Researcher: The target is an Hsp20/alpha crystallin family protein from Halobacteria.

Target sequence: MSANGSAEPASFPFPTQVVYEASAERLRAAVDVAPAAMDDVTVEVGSRRLRFAVDRAGTDGHLGDETTTTDDQTLERTVTPLPPGLEFGADRHAFYNNGVLTVSLETES

Starting minibinder: SELEKLIKKFKNKLKNGPKEYESFGEYRDFLDDLIEEFAEDLLKLGIYAIFISDLYIDKDGYLINDLVITLYIPKESNYKKRKIKVKKKFKVNN

Predicted structure:
Amino acid sequence: MSANGSAEPASFPFPTQVVYEASAERLRAAVDVAPAAMDDVTVEVGSRRLRFAVDRAGTDGHLGDETTTTDDQTLERTVTPLPPGLEFGADRHAFYNNGVLTVSLETES
Amino acid sequence: SELEKLIKKFKNKLKNGPKEYESFGEYRDFLDDLIEEFAEDLLKLGIYAIFISDLYIDKDGYLINDLVITLYIPKESNYKKRKIKVKKKFKVNN
């Protein structure tokens, strides 16, 4: 993250919580993506993976300095939370509220 | 221990894998295969794991993959958590 466009790499800076509820056959994930707008966030649900990508320009919320020119850089986090033998099912929900993206996924054996 | 052998095997396979890939997808496929193998071996020991993989580009144009693996290791009536951190640096061909 750089106010002056410095090329220091940054890890995915958004707090992520994942809860797998085996008894309910459901995985829930929450990512605090503030100050990124929903349009800057991509969610991909694979058979066993949950991937979040956030446009780096949407994460530059400091300074407000108009002089900084930076190239957009996608930050990606992939979560593989399921034990072997389980996959995500068809019931999949996502919603965005107050800068928090929440994803709720059915799991199947 | 058998767990330490599995961890070393995974780390070695990741670090000794290709340093250049034709695409992000090729790297992801390589990583997915290693994760699946490791997760299956861990399950044989009763160990559950969550893999969190962050992928980004450094200032020199290299790709950096930071991988954090949380192991849930069975104990009597509960689990012991252990975190493993591994970093891989690579390139994607134009």

Modeller: All structures and binding effects here are computed rather than measured.

Researcher: Imagine changing the binder's Glu40 to Lys, Ile50 to Arg and Asp54 to Glu. Glu40 and Ile50 touch target Pro84 and Pro81 respectively, while Asp54 meets target Phe12 and salt-bridges Arg77. How would affinity compare?

Modeller: Predicted affinity is far lower, with no reliable pose. Charged arginine may suit the nonpolar proline poorly, though any of the three could be responsible.

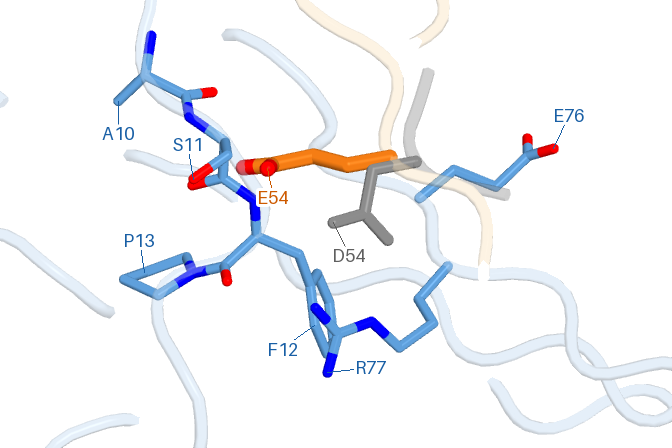
Asp54 to Glu overlaid near target Phe12 and Arg77, with the old side chain gray, the new orange and target residues blue. The close-ups each come from a single predicted structure, whose polar contacts are dashed; the text follows the consensus of the predictions, so the two can differ.

Researcher: Can I order Glu40 to Met, Ser53 to Asn and Ile57 to Tyr without losing binding? Glu40 touches target Pro84, Ser53 pairs backbones with target Thr78, and Ile57 grazes target Gln73.

Modeller: No, predicted binding drops sharply, leaving the placement uncertain. Asparagine's low strand preference might disturb the pairing.

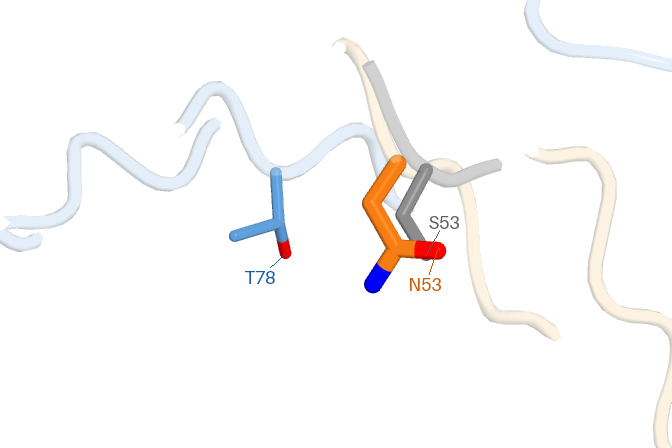
Ser53 to Asn overlaid beside target Thr78.

Researcher: Could Leu43 to Tyr, Tyr48 to Phe and Leu55 to Asn cost some grip? Leu43 meets target Pro84, Tyr48 hydrogen-bonds to target Pro81's backbone, and Leu55 pairs backbones with target Glu76.

Modeller: Yes, the modelled grip loosens greatly, and no clear pose emerges. Phenylalanine lacks tyrosine's hydrogen-bonding hydroxyl, which may contribute.

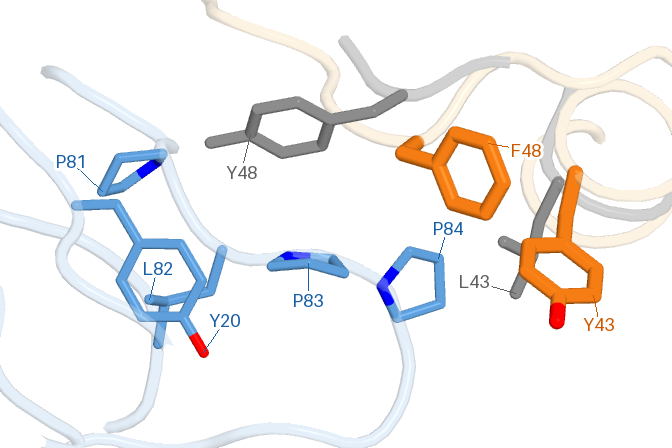
Tyr48 to Phe and Leu43 to Tyr overlaid near target Pro81, Pro83 and Pro84.

Researcher: Would Arg28 to Tyr, Tyr48 to Phe and Asp54 to Tyr improve our hit? Arg28 salt-bridges target Glu76; the others hold target Pro81 and Arg77.

Modeller: No, it's a large predicted setback, without a dependable pose. Giving up two salt bridges and a hydrogen bond probably costs too much.

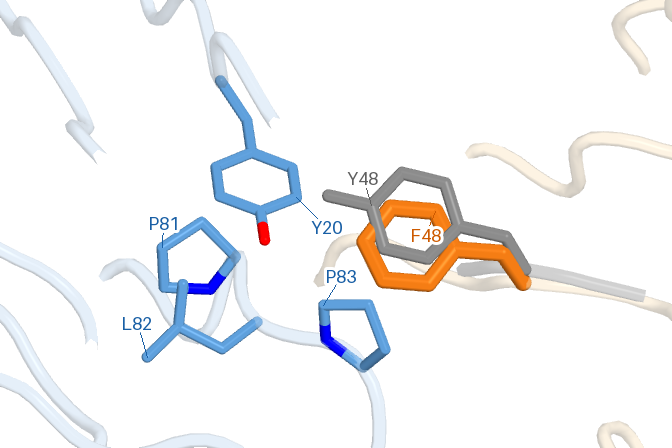
Tyr48 to Phe overlaid near target Tyr20, Pro81 and Pro83.

Researcher: Do Phe51 to His and Tyr56 to Leu leave affinity intact? Phe51 pairs backbones with target Thr80, and Tyr56 rests against target Ser11.

Modeller: No, computed affinity falls steeply, and the pose is unresolved. Histidine can make the same backbone bonds, so the cause is unclear.

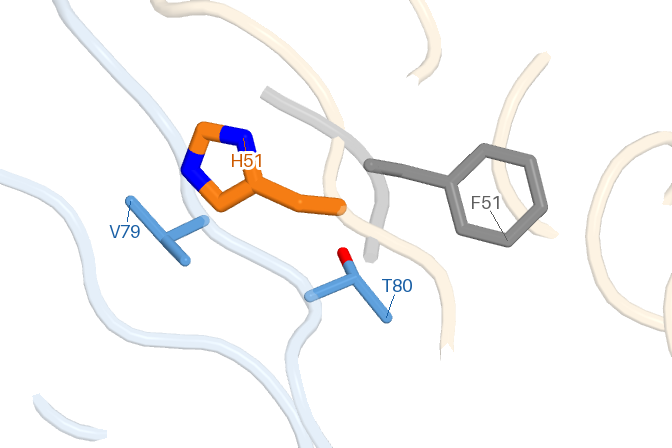
Phe51 to His overlaid beside target Val79 and Thr80.

Researcher: How would Asp32 to Asn, Ile57 to Met and Asp58 to Met compare? Asp32 salt-bridges target Arg49, Ile57 brushes target Gln73, and Asp58 has no lasting contact.

Modeller: Expected affinity is much lower, with no trustworthy placement. Neutralizing the arginine's partner is a plausible cause.

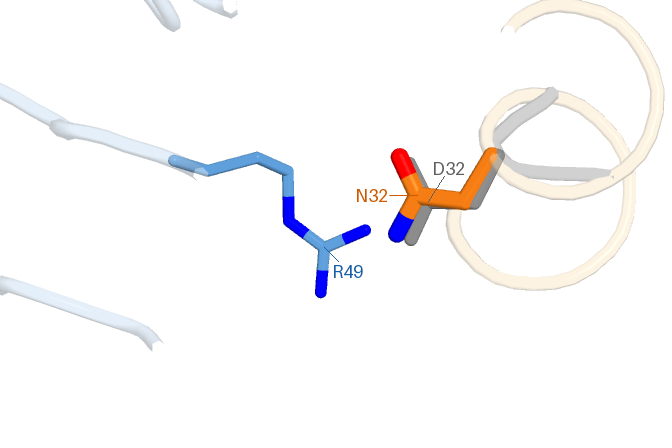
Asp32 to Asn overlaid beside target Arg49.

Researcher: Can I safely order Lys11 to Leu, Gly17 to Ser and Ile52 to Val? Only Ile52 consistently touches the target, at Arg77 and Val79.

Modeller: Yes, predicted binding holds steady. Valine, also branched and strand-friendly, keeps both contacts and adds target Pro9, while the other two stay off the interface. Without a gain, the starting design remains the parent for the next step.

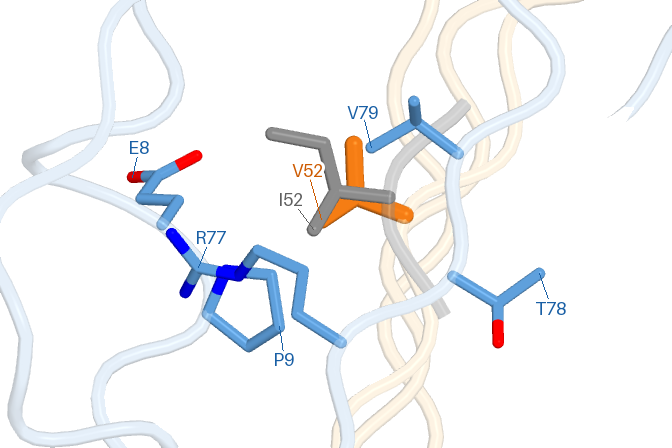
Ile52 to Val with target Pro9, Arg77 and Val79.

Researcher: Could Glu40 to Arg and Asp54 to Ala weaken the grip? Glu40 lies against target Pro84, and Asp54 against target Phe12 and Arg77.

Modeller: Yes, the predicted grip is far weaker and the pose uncertain. Alanine cannot form the salt bridge, which may matter.

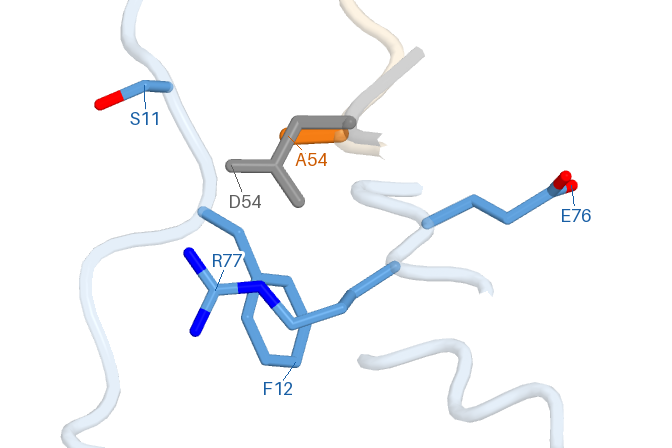
Asp54 to Ala overlaid near target Phe12 and Arg77.

Researcher: Would Ser53 to Asn, Asp54 to Ser and Asp58 to Tyr improve on the parent? The first two engage target Thr78 and Arg77.

Modeller: No, the computed setback is severe, with no settled pose. The same salt bridge is a suspect, as is asparagine in the strand.

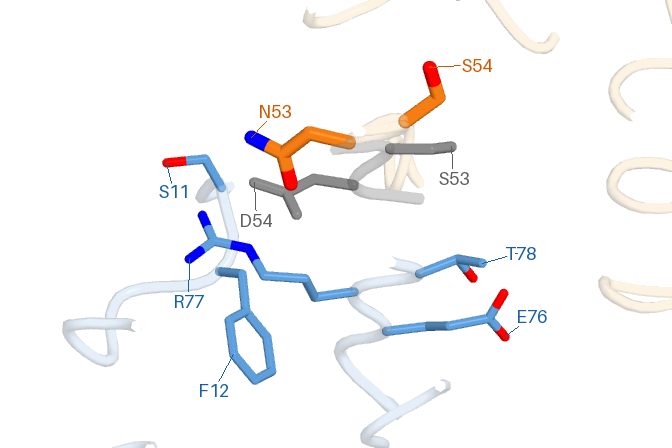
Ser53 to Asn and Asp54 to Ser overlaid near target Arg77 and Thr78.

Researcher: Does affinity survive Ala39 to Met with Asp54 to Ala? Ala39 sits against target Pro84, and Asp54 pairs with target Arg77.

Modeller: No, predicted affinity plunges, and the binder has no clear placement. Crowding at the proline could compound the missing charge.

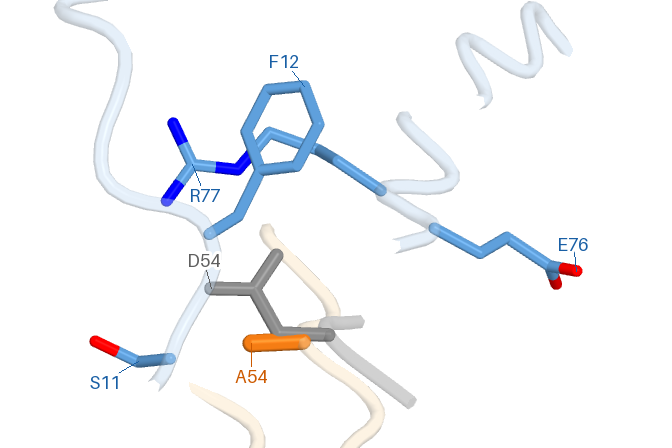
Asp54 to Ala overlaid near target Ser11, Phe12 and Arg77.

Researcher: Picture Arg28 to Val, Ala39 to Ile and Leu43 to Pro. Arg28 touches target Arg51 and Glu76; the others touch target Pro84. How does that compare?

Modeller: Modelled affinity is far lower, without a reliable pose. Proline probably distorts the binder's helix, and valine cannot replace a salt bridge.

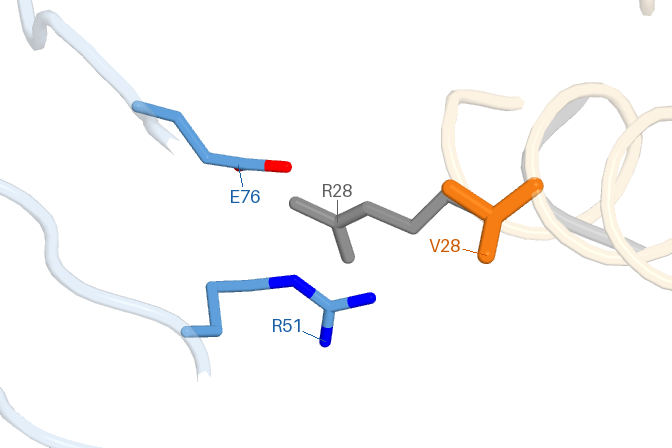
Arg28 to Val overlaid near target Arg51 and Glu76.

Researcher: Can I order Phe24 to Lys and Gly25 to Lys without sacrificing binding? Neither has a stable target contact.

Modeller: Yes, binding is predicted to improve, and this becomes the parent. Lys24 salt-bridges target Glu76 and hydrogen-bonds to target Thr74 and Asp71's backbone. Positive charge seems to suit this acidic patch. Lys25 makes no lasting contact but might stabilize the helix, so neither gets sole credit.

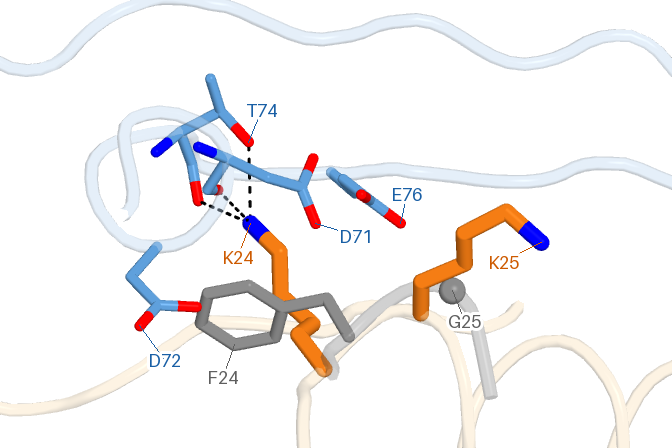
Phe24 to Lys and Gly25 to Lys overlaid near target Asp71, Thr74 and Glu76.

Researcher: Could Leu43 to Ile, Asp54 to Val and Lys83 to Arg loosen this parent's grip? Leu43 meets target Pro84, Asp54 meets target Phe12 and Arg77, and Lys83 lacks a regular partner.

Modeller: Yes, the computed grip slackens badly, leaving no dependable pose. Losing the aspartate's charge is again a likely contributor.

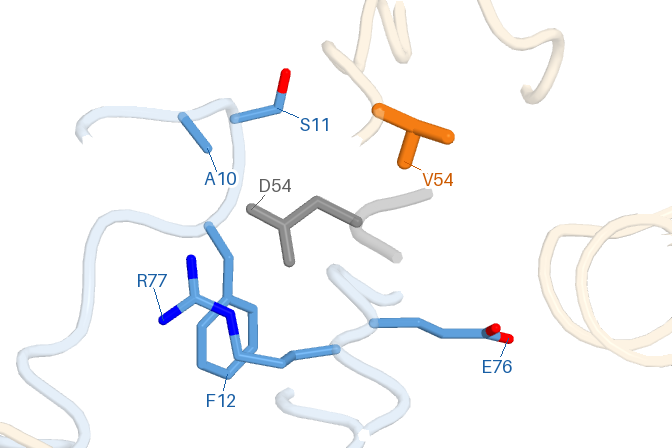
Asp54 to Val overlaid near target Phe12 and Arg77.

Researcher: Would Leu43 to Phe, Ser53 to Glu and Leu55 to Asn be an upgrade? They currently contact target Pro84, Thr78 and Glu76, respectively.

Modeller: No, it's a major predicted setback. Phe43 covers target Leu82 through Pro84, and Glu53 salt-bridges target Arg77, but the pose shifts and backbone pairing with target Thr78 and Thr80 disappears. New side-chain contacts apparently cannot make up for disrupted strand pairing.

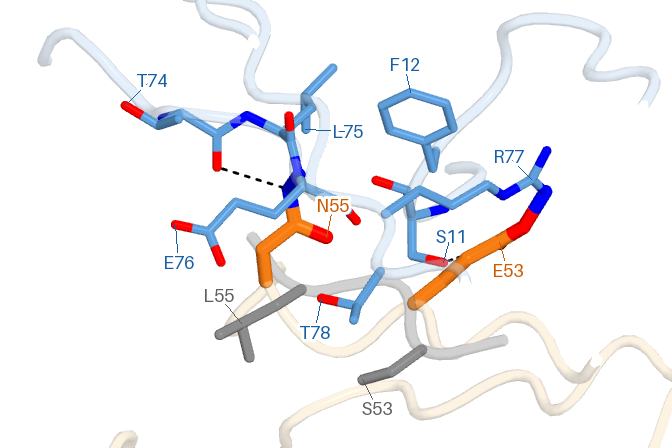
Ser53 to Glu and Leu55 to Asn with target Ser11, Glu76 and Arg77.

Researcher: Do Asp32 to Ser, Ala49 to Ser and Asp54 to Arg preserve affinity? The aspartates salt-bridge target Arg49, Arg51 and Arg77; binder Ala49 skims target Thr80 and Leu82.

Modeller: No, expected affinity drops heavily. In a different pose, Ser32 hydrogen-bonds to target Arg49, and Arg54 reaches target Gln73 and Leu75. Those salt bridges are gone, and target Arg77 may repel the new arginine.

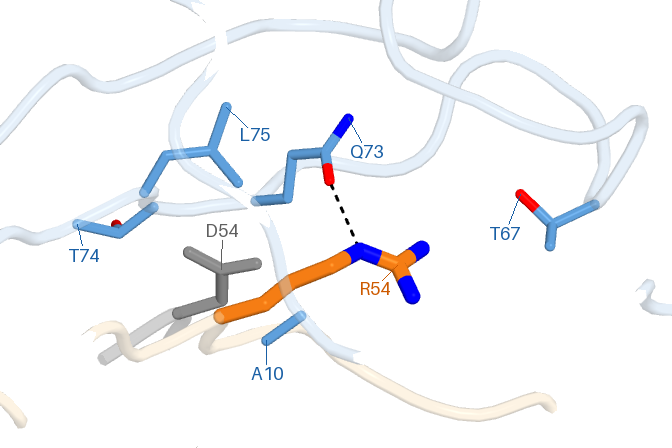
Asp54 to Arg overlaid near target Gln73 and Leu75.

Researcher: Imagine Lys24 to Phe with Arg28 to Lys. Both existing residues salt-bridge target Glu76. Where would affinity land?

Modeller: Far lower in the prediction, with the pose unresolved. The starting design docks with Phe24, which suggests that lysine also substitutes poorly for Arg28's longer, forked side chain.

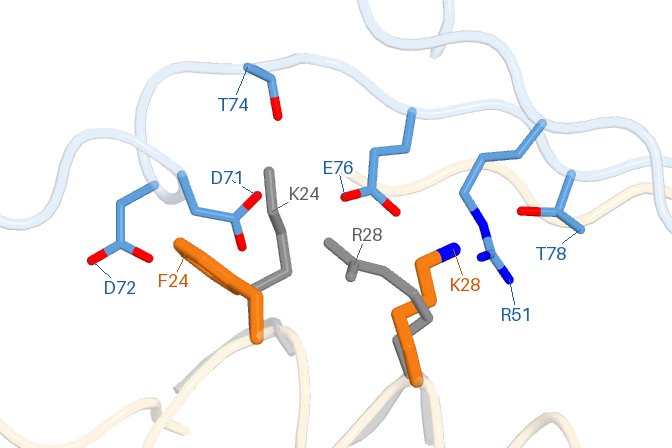
Lys24 to Phe and Arg28 to Lys overlaid near target Arg51, Asp71 and Glu76.

Researcher: Is it safe to order Leu55 to Tyr and Asp66 to Phe? Leu55 pairs backbones with target Glu76, and Asp66 hydrogen-bonds to target Ser11.

Modeller: No, predicted binding is much weaker. The pose shifts: Tyr55's backbone bonds to target Ser11 instead, and Phe66 touches target Glu8. The bulky rings may pull the strand from its partner.

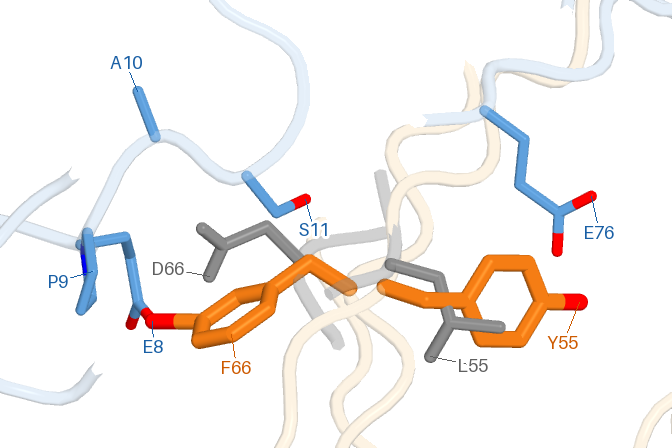
Leu55 to Tyr and Asp66 to Phe with target Glu8, Ser11 and Glu76.

Researcher: Could Leu43 to Trp, Asp66 to Thr and Lys85 to Leu cost any grip? The first two contact target Pro84 and Ser11; Lys85 has no persistent partner.

Modeller: No, the modelled grip tightens, making this the parent. Trp43 spans target Pro83 and Pro84, Thr66 keeps the hydrogen bond to target Ser11, and Leu85 stays off the interface. A broad ring plausibly suits the prolines, but tryptophan is never isolated, and tyrosine and phenylalanine here fare badly alongside other substitutions.

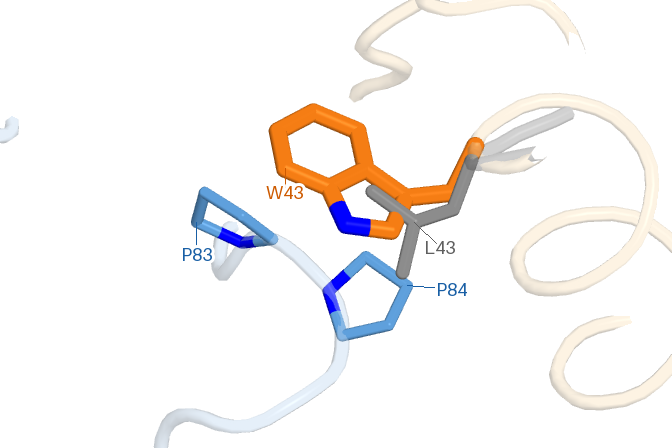
Leu43 to Trp overlaid beside target Pro83 and Pro84.

Researcher: Would swapping in Lys24 to Ile and Ile52 to Lys improve our hit? Lys24 salt-bridges target Glu76, and Ile52 rests on target Arg77 and Val79.

Modeller: No, the predicted setback is large, with no convincing pose. Removing a salt bridge while placing positive charge beside an arginine probably hurts.

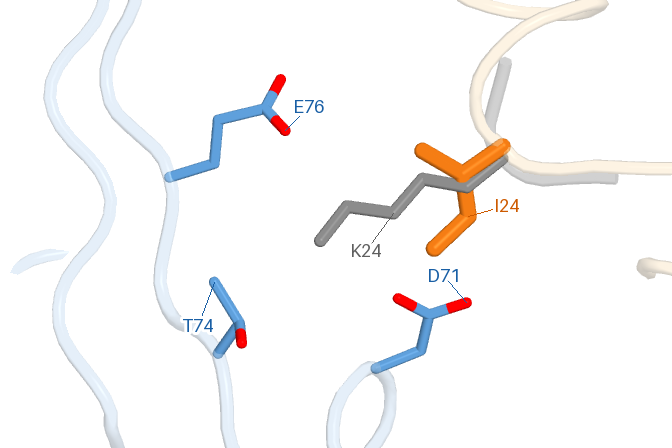
Lys24 to Ile overlaid near target Asp71, Thr74 and Glu76.

Researcher: Which design ranks highest overall?

Modeller: The one carrying Phe24 to Lys, Gly25 to Lys, Leu43 to Trp, Asp66 to Thr and Lys85 to Leu. Its predicted binding is far better than the start's, and its interface is confidently modelled.

Final sequence: SELEKLIKKFKNKLKNGPKEYESKKEYRDFLDDLIEEFAEDLWKLGIYAIFISDLYIDKDGYLINTLVITLYIPKESNYKKRKILVKKKFKVNN

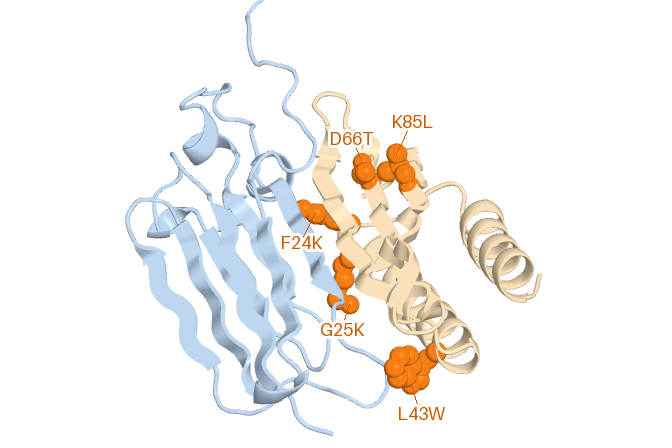
The final complex, with the target pale blue, the binder pale orange and side chains differing from the start as orange spheres.

Researcher: What does this target want from a binder?

Modeller: The predictions favor a strand whose Phe51, Ser53 and Leu55 pair backbones with target Thr80, Thr78 and Glu76, with isoleucine or valine at binder position 52. Around it, they favor complementary charges: Lys24 and Arg28 for target Glu76, Asp54 for target Arg77, and Asp32 and Glu36 for the target's Arg48, Arg49 and Arg51 cluster. The target's prolines appear to suit the nonpolar surfaces of Trp43, Tyr48 and Ile50, with Tyr48 also bonding to target Pro81's backbone.

They argue against proline in the contacting helix, positive charge at binder positions 50 and 52, and substitutions that displace the strand. Every variant replacing Asp54 ranks far worse, even with glutamate, so length may matter alongside charge. Because substitutions always come in groups, these individual preferences remain inferences.